Fitting an antibody Fv to ThiS

The target, thiamine biosynthesis protein ThiS from Thermoprotei, presents exposed strand backbone and hydrophobic side chains amid charges of both signs. A binder has to cover the greasy patches while replacing the hydrogen bonds that polar groups would otherwise make with water.

Target sequence: MVKVIILPNGDEVSIKFSRPVRLINVLKELGFNPEGVVALRGDELITEDDVVSDDDLLKLIKVRSFG

Starting design: VH: QVQLVQSGAEVKKPGSSVKVSCKASGGTSDINLYSWVRQAPGQGLEWMGWIDSSKDAFNYAQKFQGRVIITADESSNTAYMELNSLKSEDTAVYYCAKVEDDDDDDDDDIYPDGFNIWGQGTMVTVSS VL: DIVLTQTPLSLPVSLGDQASISCRSSQSLVDYYGNTYLHWYLQKPGQSPKLLIYKASNRLSGVPDRFSGSGSGTDFTLKISRVEAEDLGVYFCSQSELYTSATFGAGTKLELK

Structure prediction before any mutation:
Amino acid sequence: MVKVIILPNGDEVSIKFSRPVRLINVLKELGFNPEGVVALRGDELITEDDVVSDDDLLKLIKVRSFG
Amino acid sequence: QVQLVQSGAEVKKPGSSVKVSCKASGGTSDINLYSWVRQAPGQGLEWMGWIDSSKDAFNYAQKFQGRVIITADESSNTAYMELNSLKSEDTAVYYCAKVEDDDDDDDDDIYPDGFNIWGQGTMVTVSS
Amino acid sequence: DIVLTQTPLSLPVSLGDQASISCRSSQSLVDYYGNTYLHWYLQKPGQSPKLLIYKASNRLSGVPDRFSGSGSGTDFTLKISRVEAEDLGVYFCSQSELYTSATFGAGTKLELK
């Protein structure tokens, strides 16, 4: 089960994938625009092409953009 | 139009558990997201958590972590909320709720993000 | 956590009056595209809450045009231009998005004088 912490609100979402998936698929399932978030696995910045495995802890930091 | 019908009222003793059901009927939903909200007598509304069974995903309010289990059965269009280790403070009406597309859709999937479909509520009374 | 503070908690009115209910959020509810995730509900005695206004100012289908929502950032207002008997009950503001937690204000009871 992947645990996703959404910041700054602190929402903690648990989501299960039957197989490892790319981060872009996690973002799509949770309704995030990839351009609107920064993703960390532990202390490591990851990109939409990075593979997310069961038991990963992700932090999604919502980015404010006014252009 | 989607309708949510909940199981009947329950009287429970402290330390026991309750499981409330919420059956969706009367239409097709594009989102299999069920939320649970409770209301103690004379008090406001308190969000408990949600489940989306089609995504195998859930989120529980921190207050209920370790006591609440929210599940869903897609084959019966039914969501469940189980609350364990009941206390007198858990006496409340328990609602299931959903976000559904607004009927005024002009080719866009426009979701209000507020709960526009509610069950009738289930009174759970916890007393000695 | 987001805190929503409603004022007043009780609003006595006569039928035909204009009513105004305030909701203040501890955090901005506006995203970077300008969407505002503040909603208004009415709960009549013995009934489930009903959504009236979503995303600050949009009336749900079937809600009379005497209801209007407005606001920016952290300060929001629900107005009823002429109160009818069917409008009596408790009004809640709430914040939520899909796949997020939700928060509710404490409620404002709209009642006859």
């Amino acid at each position: 089960m992947v645990k996703v912490i959404i910041l700054p609100n602190g929402d903690e979402v648990s989501i299960k994938f039957s197989r490892p998936v790319r981060l872009i698929n996690v973002l799509k399932e949770l309704g995030f625009n990839p351009e609107g978030v920064v993703a960390l696995r532990g202390d490591e910045l990851i990109t939409e092409d990075d593979v997310v495995s069961d038991d990963d802890l992700l932090k999604l930091i919502k980015v404010r953009s006014f252009g | 139009q989607v309708q949510l019908v909940q199981s009947g009222a329950e009287v429970k003793k402290p330390g026991s558990s309750v499981k409330v059901s919420c059956k969706a009927s009367g239409g097709t939903s594009d989102i299999n997201l069920y939320s649970w909200v409770r209301q103690a007598p004379g008090q406001g509304l308190e969000w408990m958590g949600w489940i989306d069974s089609s995504k195998d995903a859930f989120n529980y309010a921190q207050k209920f972590q370790g006591r609440v289990i929210i599940t869903a059965d897609e084959s019966s269009n039914t969501a469940y909320m189980e609350l364990n280790s009941l206390k007198s403070e858990d006496t409340a009406v328990y609602y299931c709720a959903k976000v559904e597309d607004d009927d005024d859709d002009d080719d866009d999937d426009i979701y209000p993000d507020g709960f526009n479909i509610w069950g009738q509520g289930t009174m759970v009374t916890v007393s000695s | 956590d987001i805190v929503l503070t409603q004022t007043p908690l009780s609003l006595p009115v006569s039928l035909g009056d204009q009513a105004s209910i305030s909701c203040r959020s501890s955090q901005s509810l506006v995203d970077y595209y300008g969407n505002t995730y503040l909603h208004w509900y009415l709960q009549k005695p013995g009934q489930s809450p009903k959504l009236l206004i979503y995303k600050a100012s949009n009336r749900l289908s079937g809600v009379p045009d005497r209801f209007s929502g407005s606001g920016s950032g952290t300060d929001f207002t629900l107005k009823i231009s002429r109160v009818e008997a069917e409008d009596l009950g408790v009004y809640f503001c709430s914040q939520s998005e899909l796949y997020t937690s939700a928060t509710f204000g404490a409620g404002t009871k709209l009642e006859l004088k």

Numbering runs sequentially along each chain, and binder residues are marked VH or VL. All structures here are computed, and every verdict on binding comes from a prediction rather than a measurement.

At the start, CDR-H2 lies along target V13 to K16, CDR-L1 touches target N33 and G36, and CDR-L3 reaches target D11, L30 and K62.

Trial 1. What does VH F115Y do in CDR-H3?

Result: The modelled interaction gets much stronger, and the swap is kept. Neither ring touches the target steadily, so direct contacts do not explain the gain. The added hydroxyl may act indirectly, within the antibody.

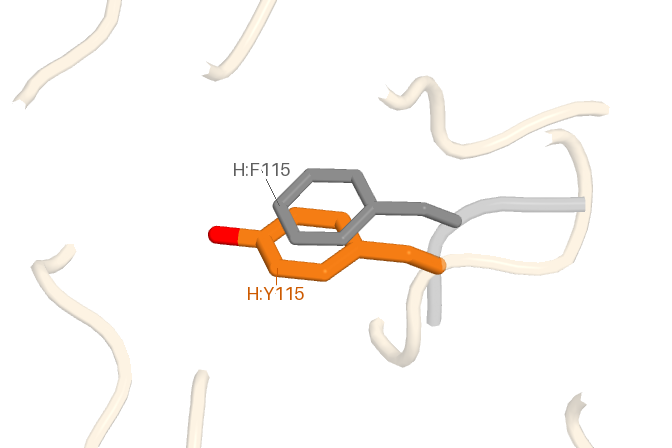
VH F115Y, with no target residue near enough to draw; close-ups show old side chains in gray, new ones in orange and target residues in blue. These views use one predicted model apiece and draw its polar contacts as dashes; some don't hold up in repeat predictions, and the text doesn't count them.

Trial 2. How does VL V30A+Y32I+E97Q fare?

Result: A large predicted loss. In CDR-L1, VL A30 gives up valine's packing and backbone bond with target S65, and VL I32 loses tyrosine's contact with target E35 and backbone bond to V63. In CDR-L3, neutral VL Q97 cannot keep the salt bridges to target K62 and R64. Any of these could contribute.

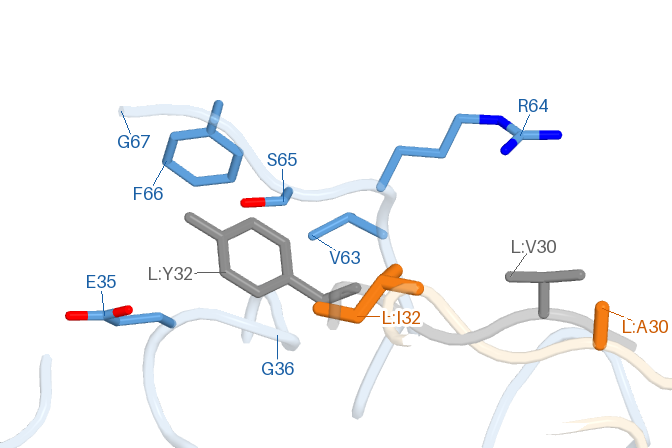
VL Y32I and V30A beside target E35, G36 and V63 to G67.

Trial 3. What follows from VH D56E with VL Y32Q?

Result: The variant comes out far behind in the prediction. VH E56, in CDR-H2, keeps aspartate's packing and backbone bond with target K16. VL Q32 only grazes target E35, G36 and V63, which tyrosine covered. That is the visible change, but neither swap is isolated.

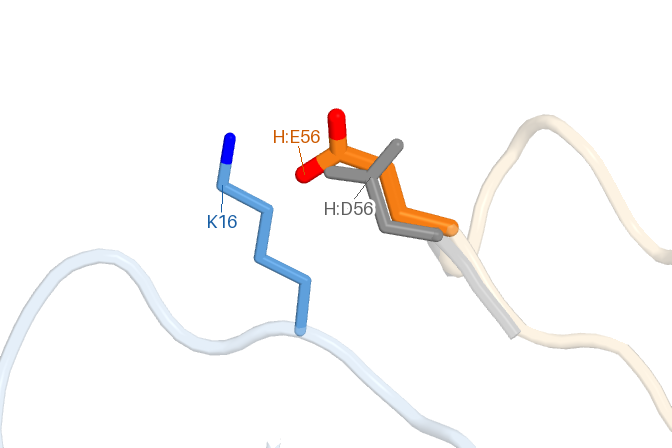
VH D56E beside target K16.

Trial 4. What about VH W50Y with VL S101T?

Result: This is expected to be a much weaker binder, with no reliable bound arrangement. VH W50 had rested on target V13, while VL S101 in CDR-L3 hydrogen-bonded to target D11. A smaller ring may cover the valine poorly, or threonine's methyl may crowd the aspartate.

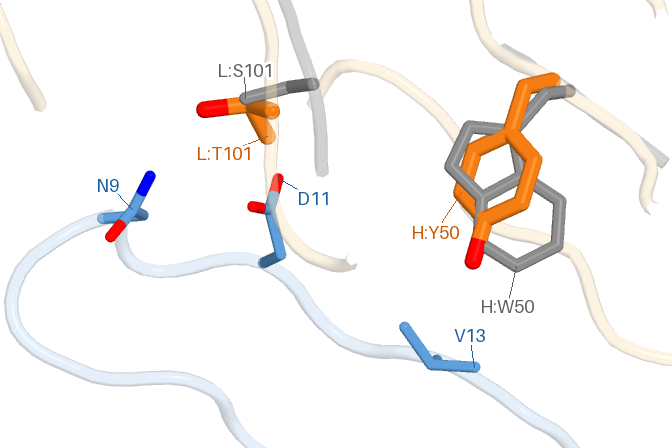
VH W50Y and VL S101T, overlaid on the earlier pose, near target N9, D11 and V13.

Trial 5. How do the charge swaps VH N59D and VL E97R turn out?

Result: The modelled interaction weakens sharply, and the placement becomes uncertain. VH N59 had touched target V13 and hydrogen-bonded to D11; VL E97 had paired with target K62 and R64. Both swaps would put like charges together, making repulsion a plausible cause.

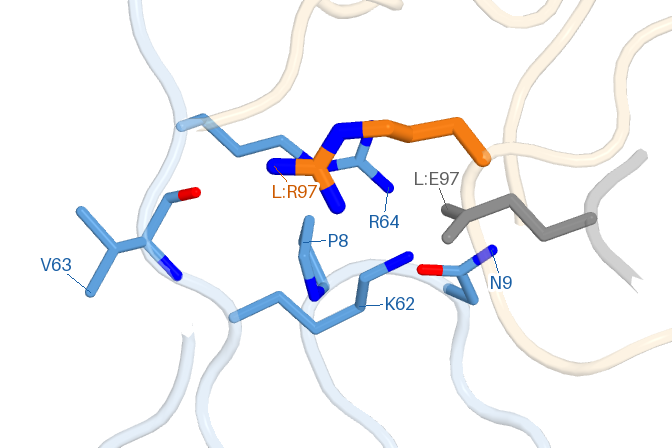
VL E97R, overlaid on the earlier pose, near target P8, N9 and K62 to R64.

Trial 6. What happens with VL L29I+Y33S in CDR-L1?

Result: A predicted gain, and both swaps enter the working design. Neither new residue holds a steady contact, whereas VL L29 brushed target R64 and VL Y33 hydrogen-bonded to target N33. VL Y32 takes over the bond to N33, and VL Q27 gains one to R64, suggesting that the loop settles differently.

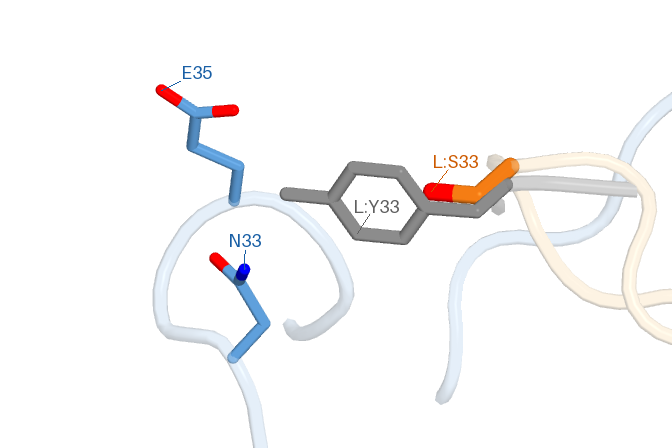
VL Y33S near target N33 and E35.

Trial 7. Where does VL S28L+Y32I+S101N lead?

Result: It falls far behind in the prediction, without a dependable pose. VL S28 had only skimmed target R64 and S65, but VL Y32 bonded to target N33 and V63, and VL S101 to target D11. Isoleucine lacks tyrosine's hydroxyl and asparagine is bulkier than serine, so several causes are possible.

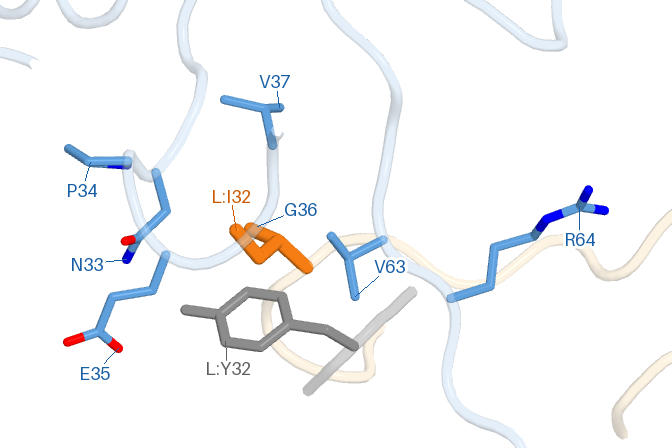
VL Y32I, overlaid on the earlier pose, near target N33 to V37, V63 and R64.

Trial 8. What comes of VL Q27F+I29L+Y32Q?

Result: The modelled interaction gets stronger, and all three swaps are kept. VL F27 trades glutamine's hydrogen bond to target R64 for packing across P8, K62 and R64; an aromatic ring suits proline and the long stems of basic side chains. The restored VL L29 brushes R64, while VL Q32 gives up tyrosine's bonds and close packing. VL E97 gains a salt bridge to R64, and VL T100 meets target F32.

No single swap earns the credit. Since VL Y32Q also appeared in trial 3, its effect may depend on its neighbours, or the accompanying swaps may decide both outcomes.

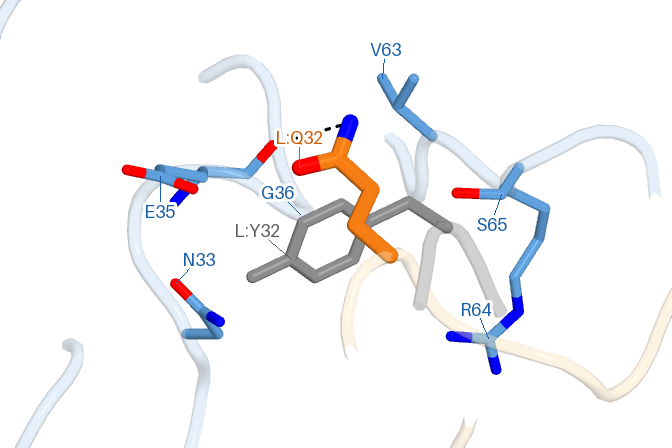
VL Y32Q near target N33, E35, G36 and V63 to S65.

Trial 9. What is the effect of VL Q32E alone?

Result: The prediction is essentially unchanged, and VL Q32 stays. Glutamate packs against target N33 and G36, replacing glutamine's glancing contacts, while VL T100 loses touch with target F32. These changes may offset each other.

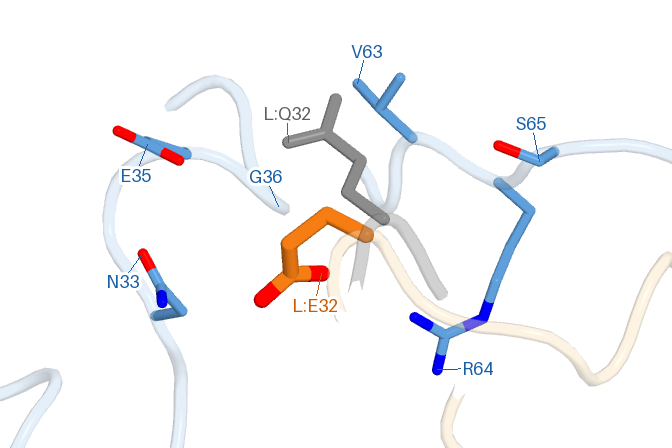
VL Q32E near target N33, E35, G36 and V63 to S65.

Trial 10. What does VL T100A do in CDR-L3?

Result: This swap alone brings a large predicted loss. Threonine lay against target F32; alanine merely grazes target N9 and K62. VH N59 also loses its bond to target D11, though VL S28 gains contact with target F66. Trial 9 lost the F32 contact without penalty, so threonine probably also helps position the surrounding interface.

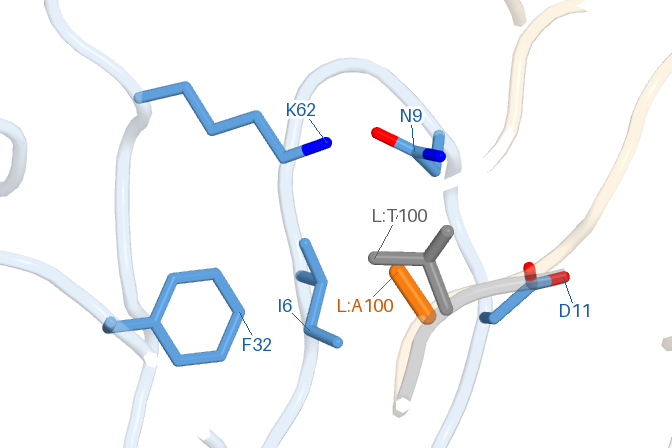
VL T100A among target I6, N9, D11, F32 and K62.

Trial 11. How does VL S28H+Y99I compare?

Result: A far weaker binder is expected, and no trustworthy pose emerges. VL S28 had packed on target R64 and bonded to it through backbone, while VL Y99 in CDR-L3 covered target L30. Isoleucine may lack the reach, or histidine may fit poorly beside arginine.

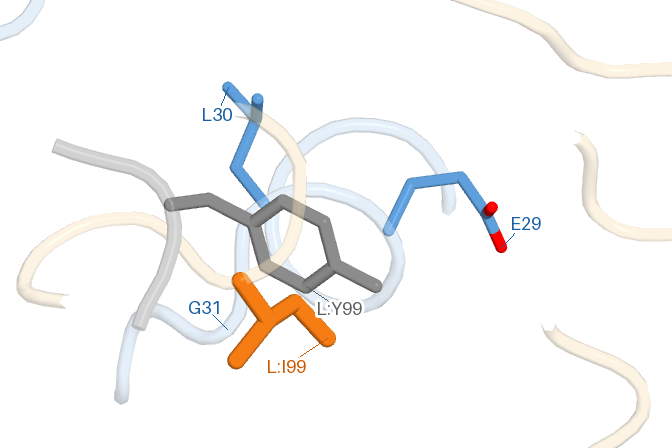
VL Y99I near target E29, L30 and G31.

Trial 12. What about pairing VL F27W with T100A?

Result: The pair comes out well behind in the prediction, by a large margin. Tryptophan keeps target P8 and R64 but loses K62, and VL I2 leaves target P8 and N9. VL A100 again misses target F32, and the bond from VH N59 to target D11 again disappears. T100A was costly alone, so tryptophan's own effect remains unclear.

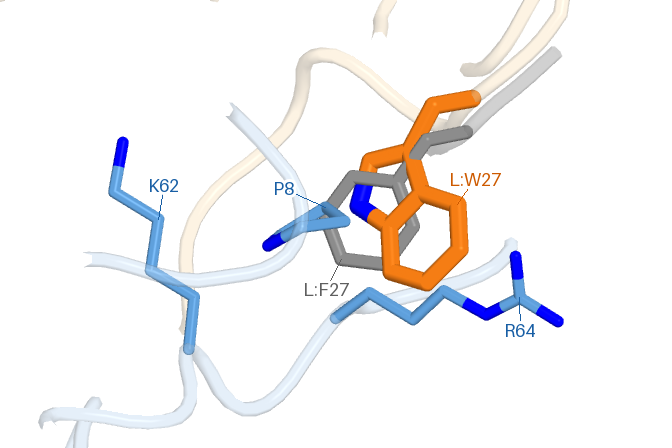
VL F27W beside target P8, K62 and R64.

Trial 13. What does VL S28M change?

Result: The modelled interaction holds about level, and serine stays. Methionine still packs on target R64 and reaches F66, but the backbone bond to R64 goes. Added nonpolar contact may roughly repay that loss.

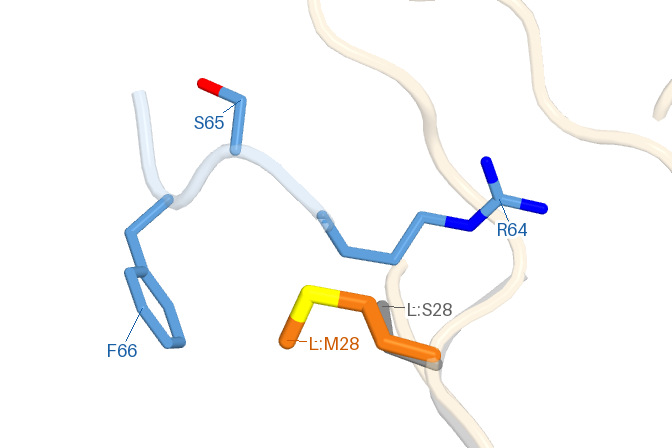
VL S28M beside target R64, S65 and F66.

Trial 14. How does VH A57F with VL F27D+S101M fare?

Result: Predicted binding drops steeply, leaving the pose unresolved. VH A57 had sat against target I15, where a ring may not fit. VL D27 removes the aromatic surface over target P8, K62 and R64, and VL M101 has no hydroxyl for target D11. Their shares cannot be separated.

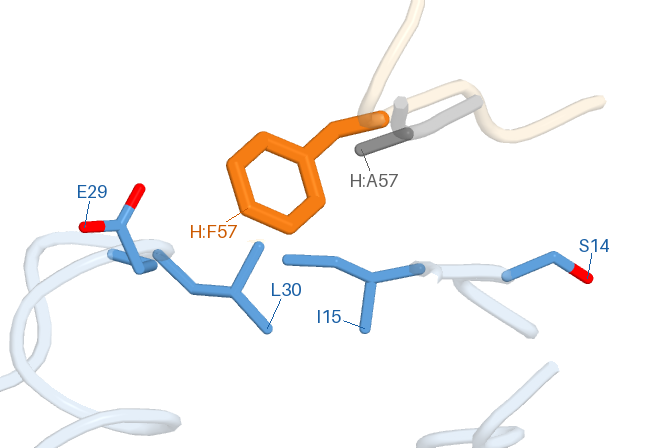
VH A57F, overlaid on the earlier pose, near target S14, I15, E29 and L30.

Trial 15. What follows from VH V99L with VL Q32F+Y37N?

Result: The modelled interaction gets much weaker. VH position 99, in CDR-H3, has no steady target contact either way. VL F32 packs on target E35 and G36, which glutamine only brushed, but the shorter VL N37 loses tyrosine's contact with target R64. VL E97 loses its bridge to R64, VL F27 leaves K62 and VL I2 leaves P8. Loosening around this basic patch may explain the loss.

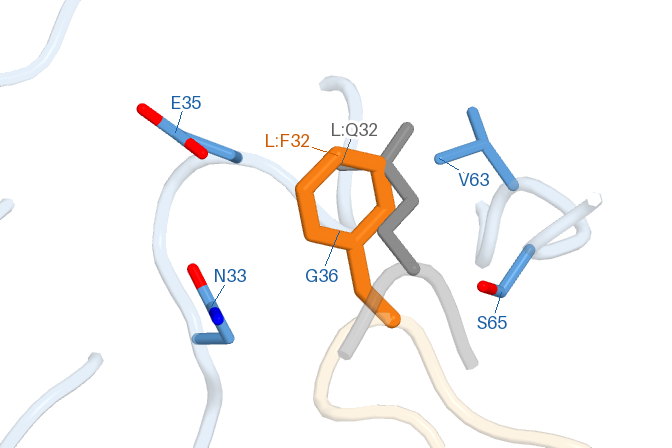
VL Q32F near target N33, E35, G36, V63 and S65.

The best design overall comes from trial 8. It carries VH F115Y and VL Q27F+Y32Q+Y33S, and is predicted to bind far more strongly than the start, with a confidently modelled interface.

Final design: VH: QVQLVQSGAEVKKPGSSVKVSCKASGGTSDINLYSWVRQAPGQGLEWMGWIDSSKDAFNYAQKFQGRVIITADESSNTAYMELNSLKSEDTAVYYCAKVEDDDDDDDDDIYPDGYNIWGQGTMVTVSS VL: DIVLTQTPLSLPVSLGDQASISCRSSFSLVDQSGNTYLHWYLQKPGQSPKLLIYKASNRLSGVPDRFSGSGSGTDFTLKISRVEAEDLGVYFCSQSELYTSATFGAGTKLELK

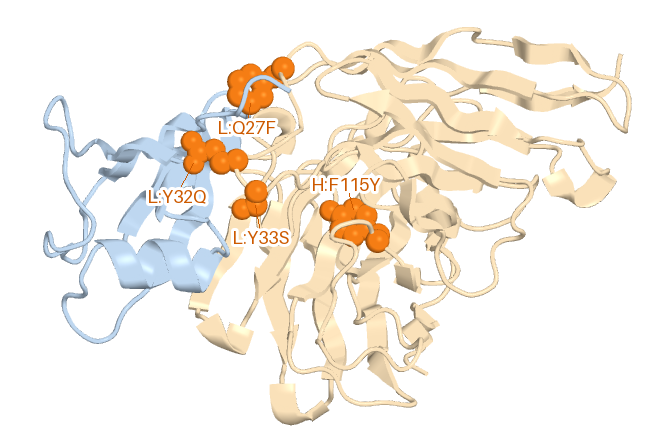
The final complex, with the target pale blue, the binder pale orange and side chains that differ from the start as orange spheres.

The predictions favor a CDR-H2 that pairs backbone with target S14 and K16 through VH F58 and D56, with aromatic VH W50 on V13, small VH A57 on I15 and positive VH K55 at E29. Target D11 takes neutral hydrogen-bond donors, VH N59 and VL S101. Around target P8, K62 and R64, the favored combination is aromatic VL F27 and Y37 with acidic VL E97, while VL Y99 covers target L30.

Single swaps give the firmest guidance: tyrosine over phenylalanine at VH 115, threonine over alanine at VL 100, and tolerance for glutamate at VL 32 or methionine at VL 28. Grouped swaps suggest, less certainly, avoiding like charges opposite target D11, K62 and R64, extra bulk at VL 101 or VH 57, and removal of the rings that cover the target's basic patch.